# Mutational analysis of a minibinder against a MarR family regulator

The target is a bacterial MarR family transcriptional regulator.

Target sequence: MTDIKLQRVYTNPSGSYDDGWRIYVDRLWPRGESKAKFHYDYWAKDIAPSAELREWFHADPQNRWPDFARKYMSELQTNPAIEDLTTQIRRHQHVTLLYSSHDTEHNNATVLAEYLHKKIE

Starting minibinder sequence: QDYLPEEDEAHFQKVLAKAKKNPKAAAAVEALRKELKGKSRYAIYLRIMSGLDDLEEKEGGQDLVQ

Folding the sequences together gives this model.
Amino acid sequence: MTDIKLQRVYTNPSGSYDDGWRIYVDRLWPRGESKAKFHYDYWAKDIAPSAELREWFHADPQNRWPDFARKYMSELQTNPAIEDLTTQIRRHQHVTLLYSSHDTEHNNATVLAEYLHKKIE
Amino acid sequence: QDYLPEEDEAHFQKVLAKAKKNPKAAAAVEALRKELKGKSRYAIYLRIMSGLDDLEEKEGGQDLVQ
Repeated sequence: MTDIKLQRVYTNPSGSYDDGWRIYVDRLWPRGESKAKFHYDYWAKDIAPSAELREWFHADPQNRWPDFARKYMSELQTNPAIEDLTTQIRRHQHVTLLYSSHDTEHNNATVLAEYLHKKIE
Repeated sequence: QDYLPEEDEAHFQKVLAKAKKNPKAAAAVEALRKELKGKSRYAIYLRIMSGLDDLEEKEGGQDLVQ
């Protein structure tokens, strides 16, 4: 059973041995990071929330989190990139999902991790 | 809202300044600005940054977006 943890990119951009397979799950390159310093094994940019959903959420993030989480979960159910992502996850004992948001509880990676736990089990 | 957090705005301006020095990037930014006329600042940021990131991937190597 693969262990999936979440980590903000900026906590340790180069990563550590214990991270296992490092998967970046945001659409945009993380602000301020260079390719030399930011280590990831797989950039799953196609799994990120749609541009339309991100734009909608940003217009009122204080009031839109529950709806964002539900809408993003719905996008994941039909996203063809899920198959490649689950293949990456199943090949490794430890996986770290990397995200750039300052909000460690309300971000796309938390929704994705919830979906993956349900999908893989 | 029609604004970016201060850190994102500063980064966006740095990226735009780099893009002006690269003819393909400058053309891409100009085309995107016309397409995004009337959109929020966040939508413009998101779409331009995404577009420059995709352009950099195809060209194999400018660090425009970092």

All structures and effects on binding described here are computational predictions, not measurements.

## 1. p.Asp53Leu

The starting design serves as the first template. Its Asp53, in helix 3, forms salt bridges with target Arg27 and Lys45 and rests against target Trp43. Replacing it with leucine is predicted to be neutral, and the template is unchanged.

Leu53 contacts target Trp43 and Lys45 without the charge pairing. Some new packing appears elsewhere, but binder Asp54 loses its salt bridge to target Lys45, and binder Val65 leaves target Trp29. The gains and losses may roughly cancel.

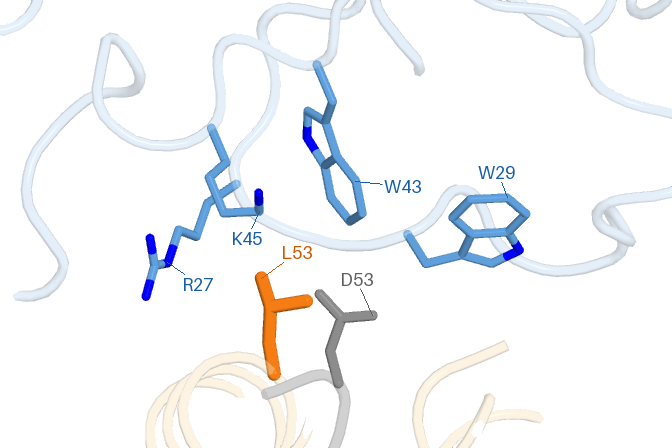
The p.Asp53Leu site, with the old side chain in gray, the new one in orange, and target Arg27, Trp29, Trp43 and Lys45 in blue. Only one of the repeated predictions is pictured each time, with dashes for its possible hydrogen bonds; the discussion ignores those that don't recur across predictions.

## 2. p.Glu7Arg and p.His11Glu

Both mutations alter helix 1 residues that meet target Arg31, Glu7 through a salt bridge and His11 through packing. The double mutant underperforms the template in silico and is set aside.

It cannot be placed reliably on the target, so its contacts are unknown. An arginine at binder position 7 could repel target Arg31, although the two mutations cannot be judged separately.

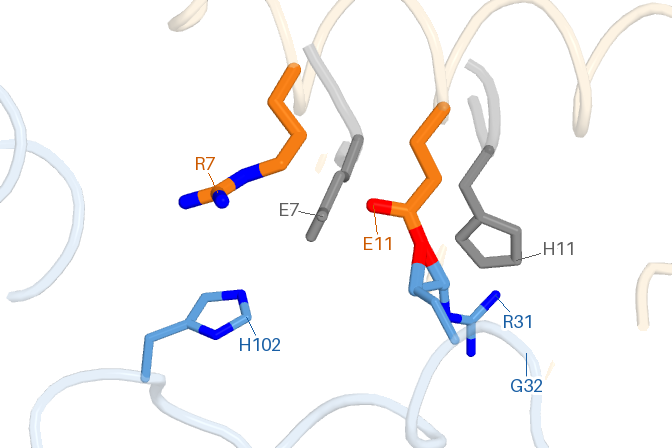
Close-up of p.Glu7Arg and p.His11Glu with target Arg31, Gly32 and His102.

## 3. p.Glu7Leu

Here binder Glu7 alone is changed, trading the carboxylate that pairs with target Arg31 for a nonpolar side chain. The mutation is predicted to be deleterious and is not kept.

No dependable binding mode emerges. Since leucine introduces no repelling charge, the result suggests that the salt bridge itself helps to position helix 1.

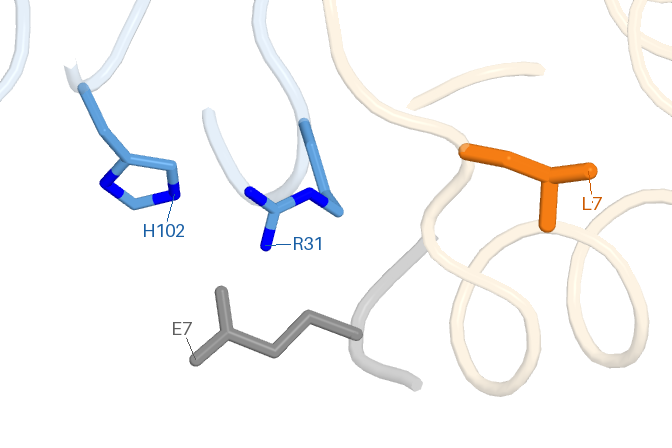
The p.Glu7Leu mutant laid onto the template's pose, with target Arg31 and His102.

## 4. p.Asp54Trp

Binder Asp54, in helix 3, pairs with the positive charges of target Arg27 and Lys45. With tryptophan in its place, the mutant underperforms in silico, and the template stands.

The mutant's position on the target is uncertain. A bulky, uncharged indole is probably a poor substitute for a small carboxylate beside these basic residues.

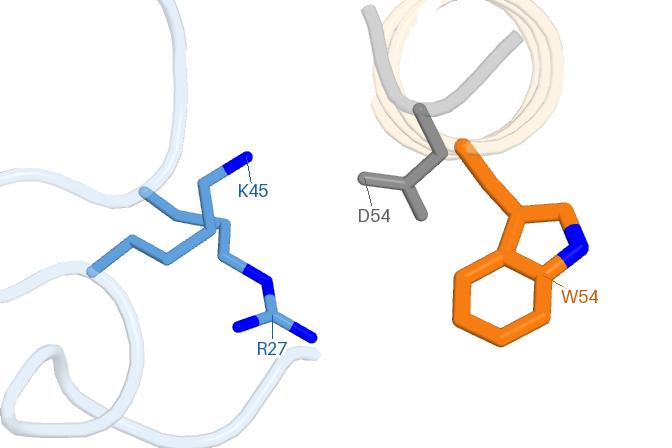
Close-up of p.Asp54Trp with target Arg27 and Lys45.

## 5. p.His11Lys and p.Tyr42Ser

In the template, His11 of helix 1 lies against target Arg31, and Tyr42 of helix 3 against target Glu55 and His58. Changing both is predicted to be strongly deleterious, and neither mutation is retained.

The modelled complex is too uncertain for its contacts to be read. Lysine may bring a like charge close to target Arg31, and serine removes an aromatic packing surface. Either or both could account for the decline.

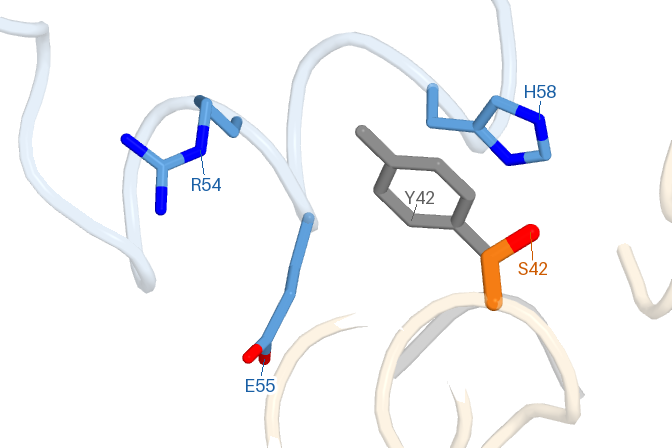
The p.Tyr42Ser site, with the mutant laid onto the template's pose beside target Arg54, Glu55 and His58.

## 6. p.Asp53Thr

Threonine replaces binder Asp53, the helix 3 residue that bridges to target Arg27 and Lys45 and touches target Trp43. This mutant outperforms the template by a wide margin in silico and becomes the new template.

Thr53 sits against target Trp43 and Lys45, while binder Glu7 and Tyr45 gain packing with target Arg31 and Leu28, respectively. These contacts also appear with leucine, so they do not explain the size of the gain. One difference is that threonine preserves the salt bridge from binder Asp54 to target Lys45 and the contact of binder Val65 with target Trp29. A small, uncharged residue may fit here without disturbing its neighbors.

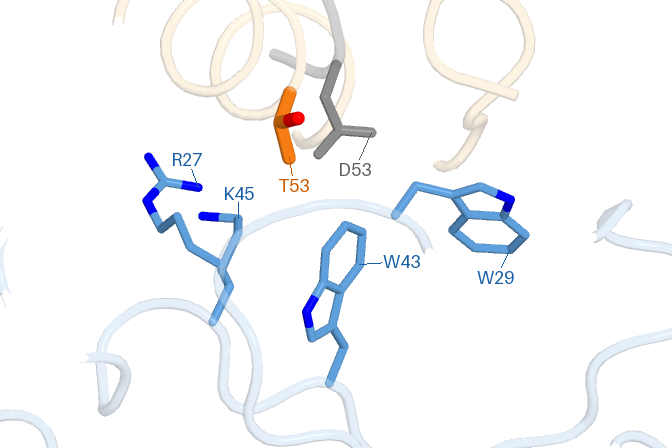
Close-up of p.Asp53Thr with target Arg27, Trp29, Trp43 and Lys45.

## 7. p.Leu46Tyr and p.Ser50Glu

These binder positions lie one turn apart on helix 3. Leu46 contacts target Leu28, Ala51 and Arg54, and Ser50 contacts target Arg27. Together the mutations are predicted to be beneficial, and both enter the template.

Tyr46 keeps the partners of the leucine and also reaches target Arg27, with which Glu50 now forms a salt bridge. Packing is lost at binder Glu7, Tyr45 and Gln66. Fuller engagement of target Arg27 plausibly outweighs those losses, but the benefit cannot be assigned to either mutation alone.

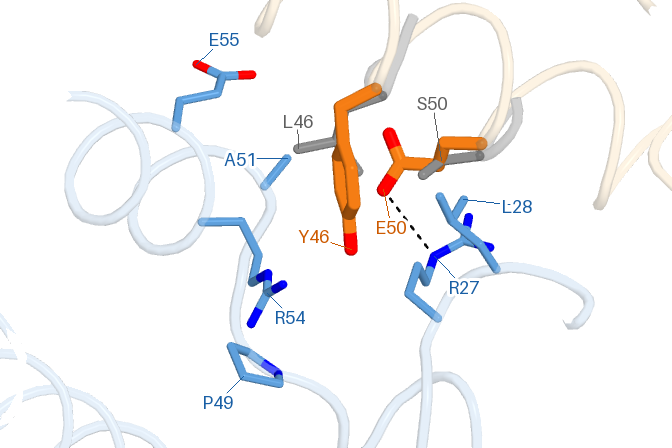
The p.Leu46Tyr and p.Ser50Glu sites with target Arg27, Leu28, Ala51 and Arg54.

## 8. p.Met49Trp and p.Lys58Ile

Of these two helix 3 residues, Met49 leans on target Leu28, whereas Lys58 has no consistent partner on the target. In silico, the double mutant underperforms the template and is discarded.

Trp49 contacts target Leu28 and Arg31 and hydrogen-bonds to the backbone of target Trp29, while Ile58 remains unengaged. Nearby, binder Glu50 gains a salt bridge to target Arg54, but binder Tyr46 exchanges target Arg27 and Ala51 for His58, and binder Tyr42 loses target Glu55. The large indole may shift helix 3 from its preferred seat, though an effect of Ile58 cannot be excluded.

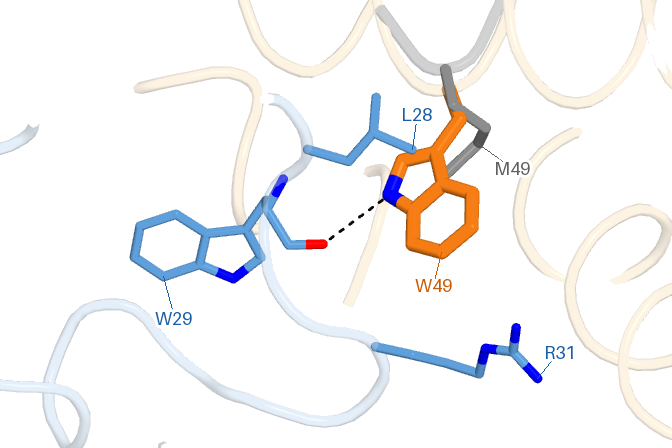
Close-up of p.Met49Trp with target Leu28, Trp29 and Arg31.

## 9. p.Arg47His

Binder Arg47, in helix 3, touches target Ala51 and forms salt bridges with target Glu52 and Glu55. Histidine at this position is predicted to be deleterious, so the arginine stays.

His47 makes only a hydrogen bond to target Glu55, and binder Tyr42 gains one to target Arg54. Shorter and mostly uncharged, histidine probably complements this acidic patch less well than arginine does.

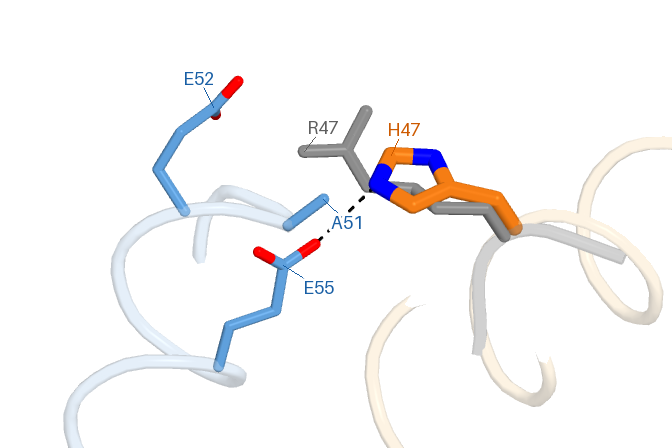
Close-up of p.Arg47His with target Ala51, Glu52 and Glu55.

## 10. p.Met49Leu

This mutation exchanges binder Met49, which contacts target Leu28, for a branched residue of similar size. The mutant performs on a par with the template in silico and is not adopted.

Leu49 maintains the same contact, suggesting that either medium-sized hydrophobic side chain is adequate to cover target Leu28.

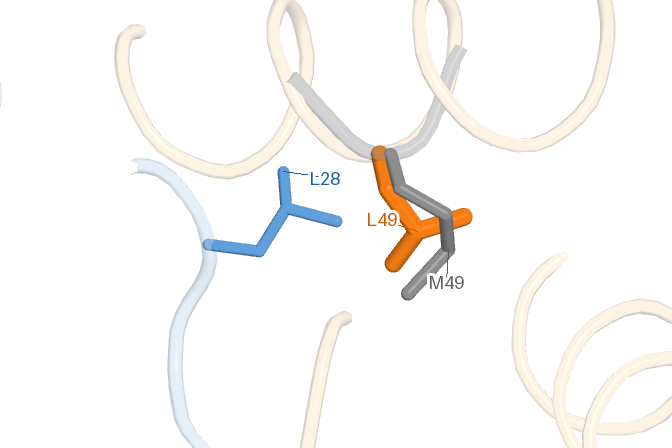
The p.Met49Leu site beside target Leu28.

## 11. p.Asp8Pro

Proline replaces binder Asp8, which forms a salt bridge from helix 1 to target Arg31. The predicted effect is strongly deleterious, and the template keeps its aspartate.

No trustworthy placement is obtained. Proline removes the negative charge and also lacks the backbone amide hydrogen used in helical bonding, so the cause could be the lost ion pair, a distorted helix, or both.

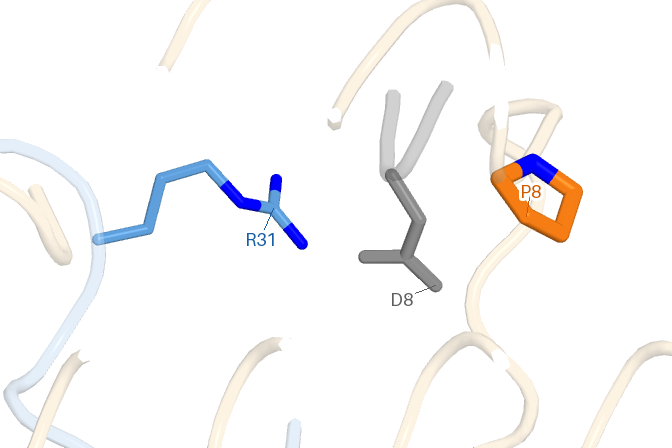
The p.Asp8Pro mutant laid onto the template's pose, with target Arg31.

## 12. p.Ala43Asn and p.Arg47Gly

On binder helix 3, Ala43 abuts target Glu55, while Arg47 contacts target Ala51 and pairs with target Glu52 and Glu55. The combined mutant underperforms severely in silico and is dropped.

Asn43 still touches target Glu55, but Gly47 makes no lasting contact, and binder Tyr46 loses target Ala51. New links from binder Glu50 to target Arg54 and from the binder Gly60 backbone to target Lys35 evidently do not compensate. Loss of the arginine's charge would fit the histidine result, and glycine may also loosen the helix, but the share due to Asn43 is unknown.

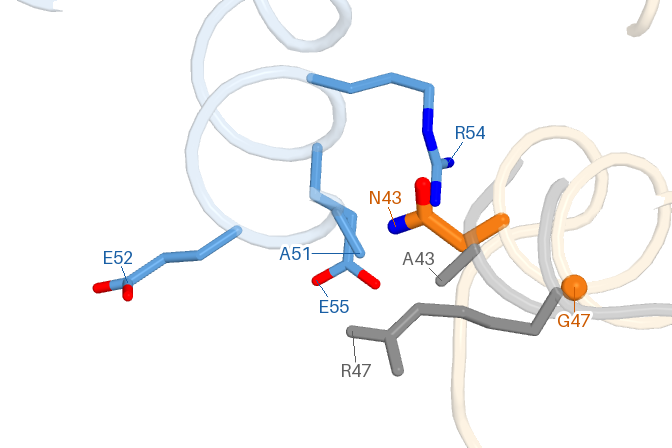
Close-up of p.Ala43Asn and p.Arg47Gly with target Ala51, Glu52, Arg54 and Glu55.

## 13. p.Asp54Val

Binder Asp54, still paired with target Arg27 and Lys45, is changed to valine. This is predicted to be highly deleterious, leaving the template as it is.

Val54 has no stable contact with the target, and binder Gln62 parts from target Trp29. Because a compact nonpolar residue fares poorly here, as tryptophan does, the missing carboxylate is a likelier common cause than bulk.

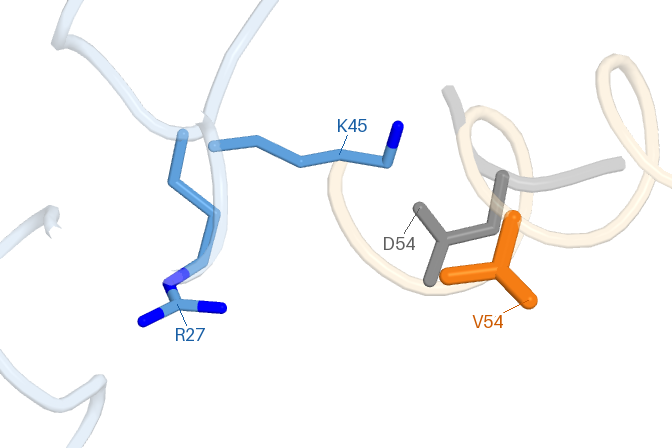
The p.Asp54Val site with target Arg27 and Lys45.

## 14. p.Gln62Phe

Gln62 lies in the binder's C-terminal loop, where it contacts target Trp29. The phenylalanine mutant outperforms the template in silico and takes its place.

Phe62 retains target Trp29 and adds target Lys35 and Trp43. Its ring probably suits the surface formed by the tryptophans and the aliphatic part of the lysine better than a polar amide does.

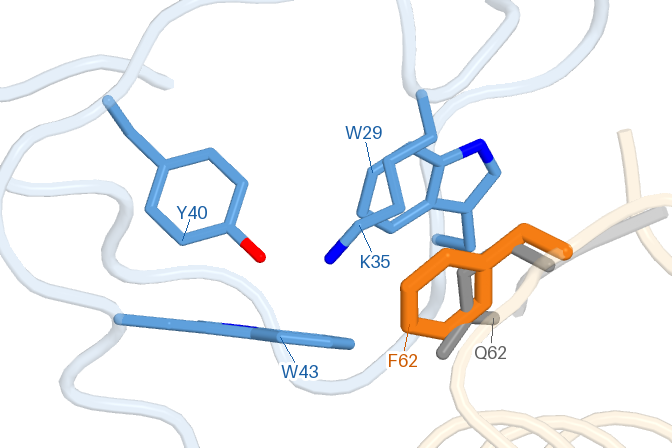
Close-up of p.Gln62Phe with target Trp29, Lys35, Tyr40 and Trp43.

## 15. p.Glu50Tyr

In the template, Glu50 of helix 3 lies against target Arg27 and Leu28 and forms a salt bridge with the arginine. Substituting tyrosine is predicted to be strongly deleterious, and the glutamate is retained.

Tyr50 keeps both packing partners and reaches target Ala51, but the salt bridge disappears, and binder Tyr42 loses target Arg54. Charge pairing appears to matter more here than added surface.

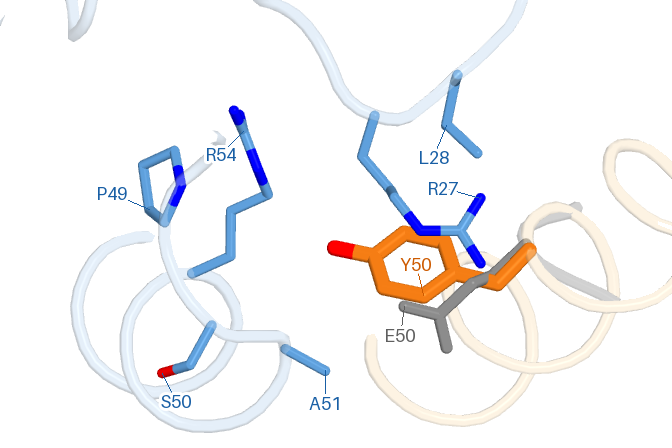
Close-up of p.Glu50Tyr with target Arg27, Leu28, Ala51 and Arg54.

## 16. p.Tyr42Gln and p.Glu50Tyr

The same replacement of binder Glu50, the partner of target Arg27, is now combined with glutamine in place of binder Tyr42, which contacts target Arg54, Glu55 and His58. This mutant greatly underperforms in silico and is not carried forward.

Gln42 touches target His58 and hydrogen-bonds to its backbone, and Tyr50 spreads across target Arg27, Leu28, Ala51 and Arg54. Binder Tyr46 loses target Arg27 and Ala51. Since p.Glu50Tyr alone causes a large decline, the result shows only that Gln42 does not rescue it.

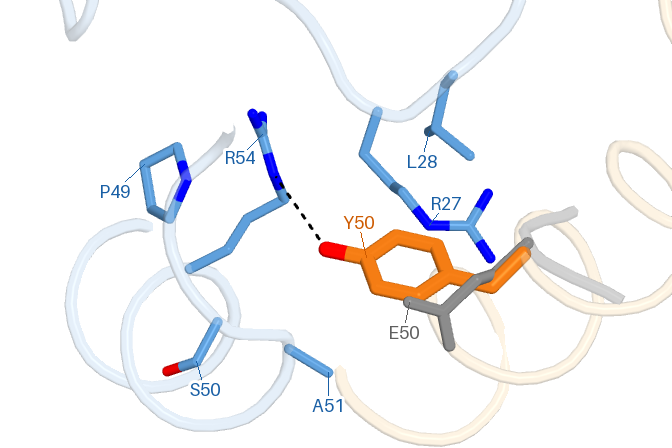
The p.Glu50Tyr site in the double mutant, with target Arg27, Leu28, Ala51 and Arg54.

## 17. p.Asp54Glu

This mutation lengthens binder Asp54 by one methylene while preserving the charge that pairs with target Arg27 and Lys45. It is predicted to be deleterious, and the template is unaltered.

Glu54 merely grazes target Lys45 and forms neither salt bridge, although binder Gln66 gains a hydrogen bond to the backbone of target Ser34. Taken with the tryptophan and valine mutants, this suggests that the site needs both the charge and the short reach of aspartate.

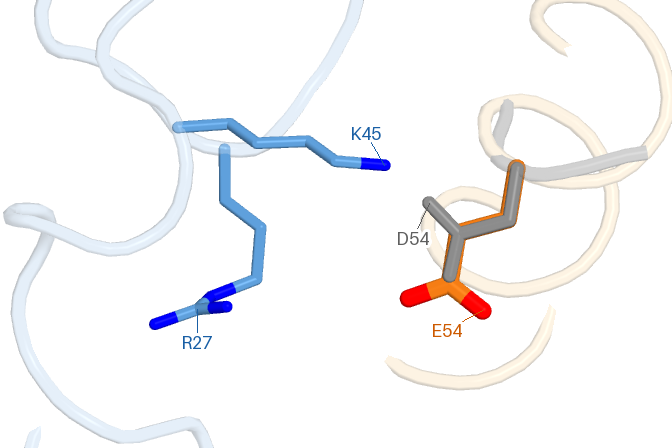
Close-up of p.Asp54Glu with target Arg27 and Lys45.

## 18. p.Pro5Glu

Pro5, in the binder's N-terminal loop, makes only a glancing contact with target His58. Glutamate here is predicted to be neutral and is not incorporated.

Glu5 finds no regular partner on the target, consistent with a peripheral position that contributes little.

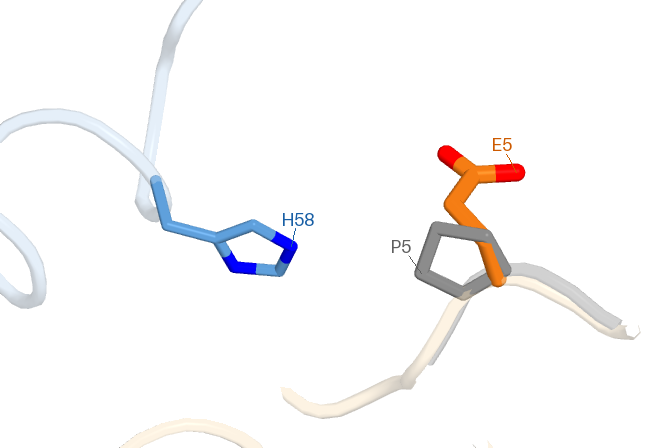
The p.Pro5Glu site with target His58.

## Final design and the preferences of the target

The best design is mutant 14, which carries p.Leu46Tyr, p.Ser50Glu, p.Asp53Thr and p.Gln62Phe. It far outperforms the starting design in silico, and its interface is predicted with confidence.

Final minibinder sequence: QDYLPEEDEAHFQKVLAKAKKNPKAAAAVEALRKELKGKSRYAIYYRIMEGLTDLEEKEGGFDLVQ

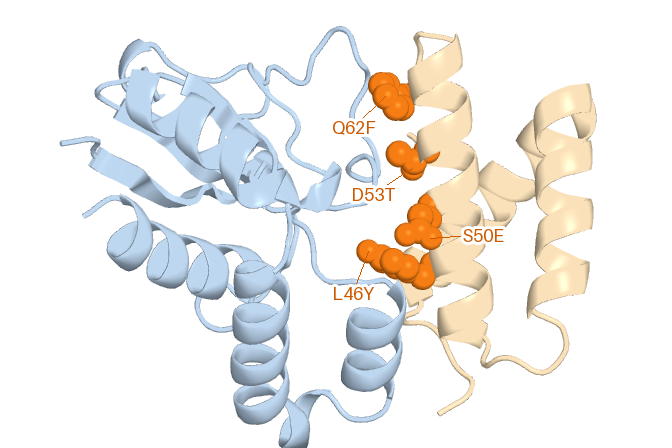
The whole final complex, with the target in pale blue, the binder in pale orange and side chains that differ from the start as orange spheres.

The predictions favor a binder whose helix 3 matches the target's charges closely. Glutamate at binder position 50 and aspartate at 54 address the basic patch of target Arg27 and Lys45, while arginine at binder position 47 faces the acidic patch around target Glu55. On helix 1, the acidic Glu7 and Asp8 appear to anchor the binder at target Arg31.

Around these ion pairs, the favored design uses tyrosines at binder positions 42 and 46 against the target helix spanning Ala51 to His58, although neither is tested alone. Methionine or leucine at binder position 49 covers target Leu28, and a small, uncharged threonine at 53 sits beside target Trp43. In the binder's loop, phenylalanine at 62 suits target Trp29, Lys35 and Trp43.

The predictions disfavor removing the charges at binder positions 7, 47, 50 and 54, lengthening Asp54, or placing proline at position 8. Tryptophan at 49 and glycine at 47 also look unfavorable, though each appears only in a double mutant. Additional contacts are not in themselves an improvement: the predicted gains come from mutants that add packing while keeping these key salt bridges.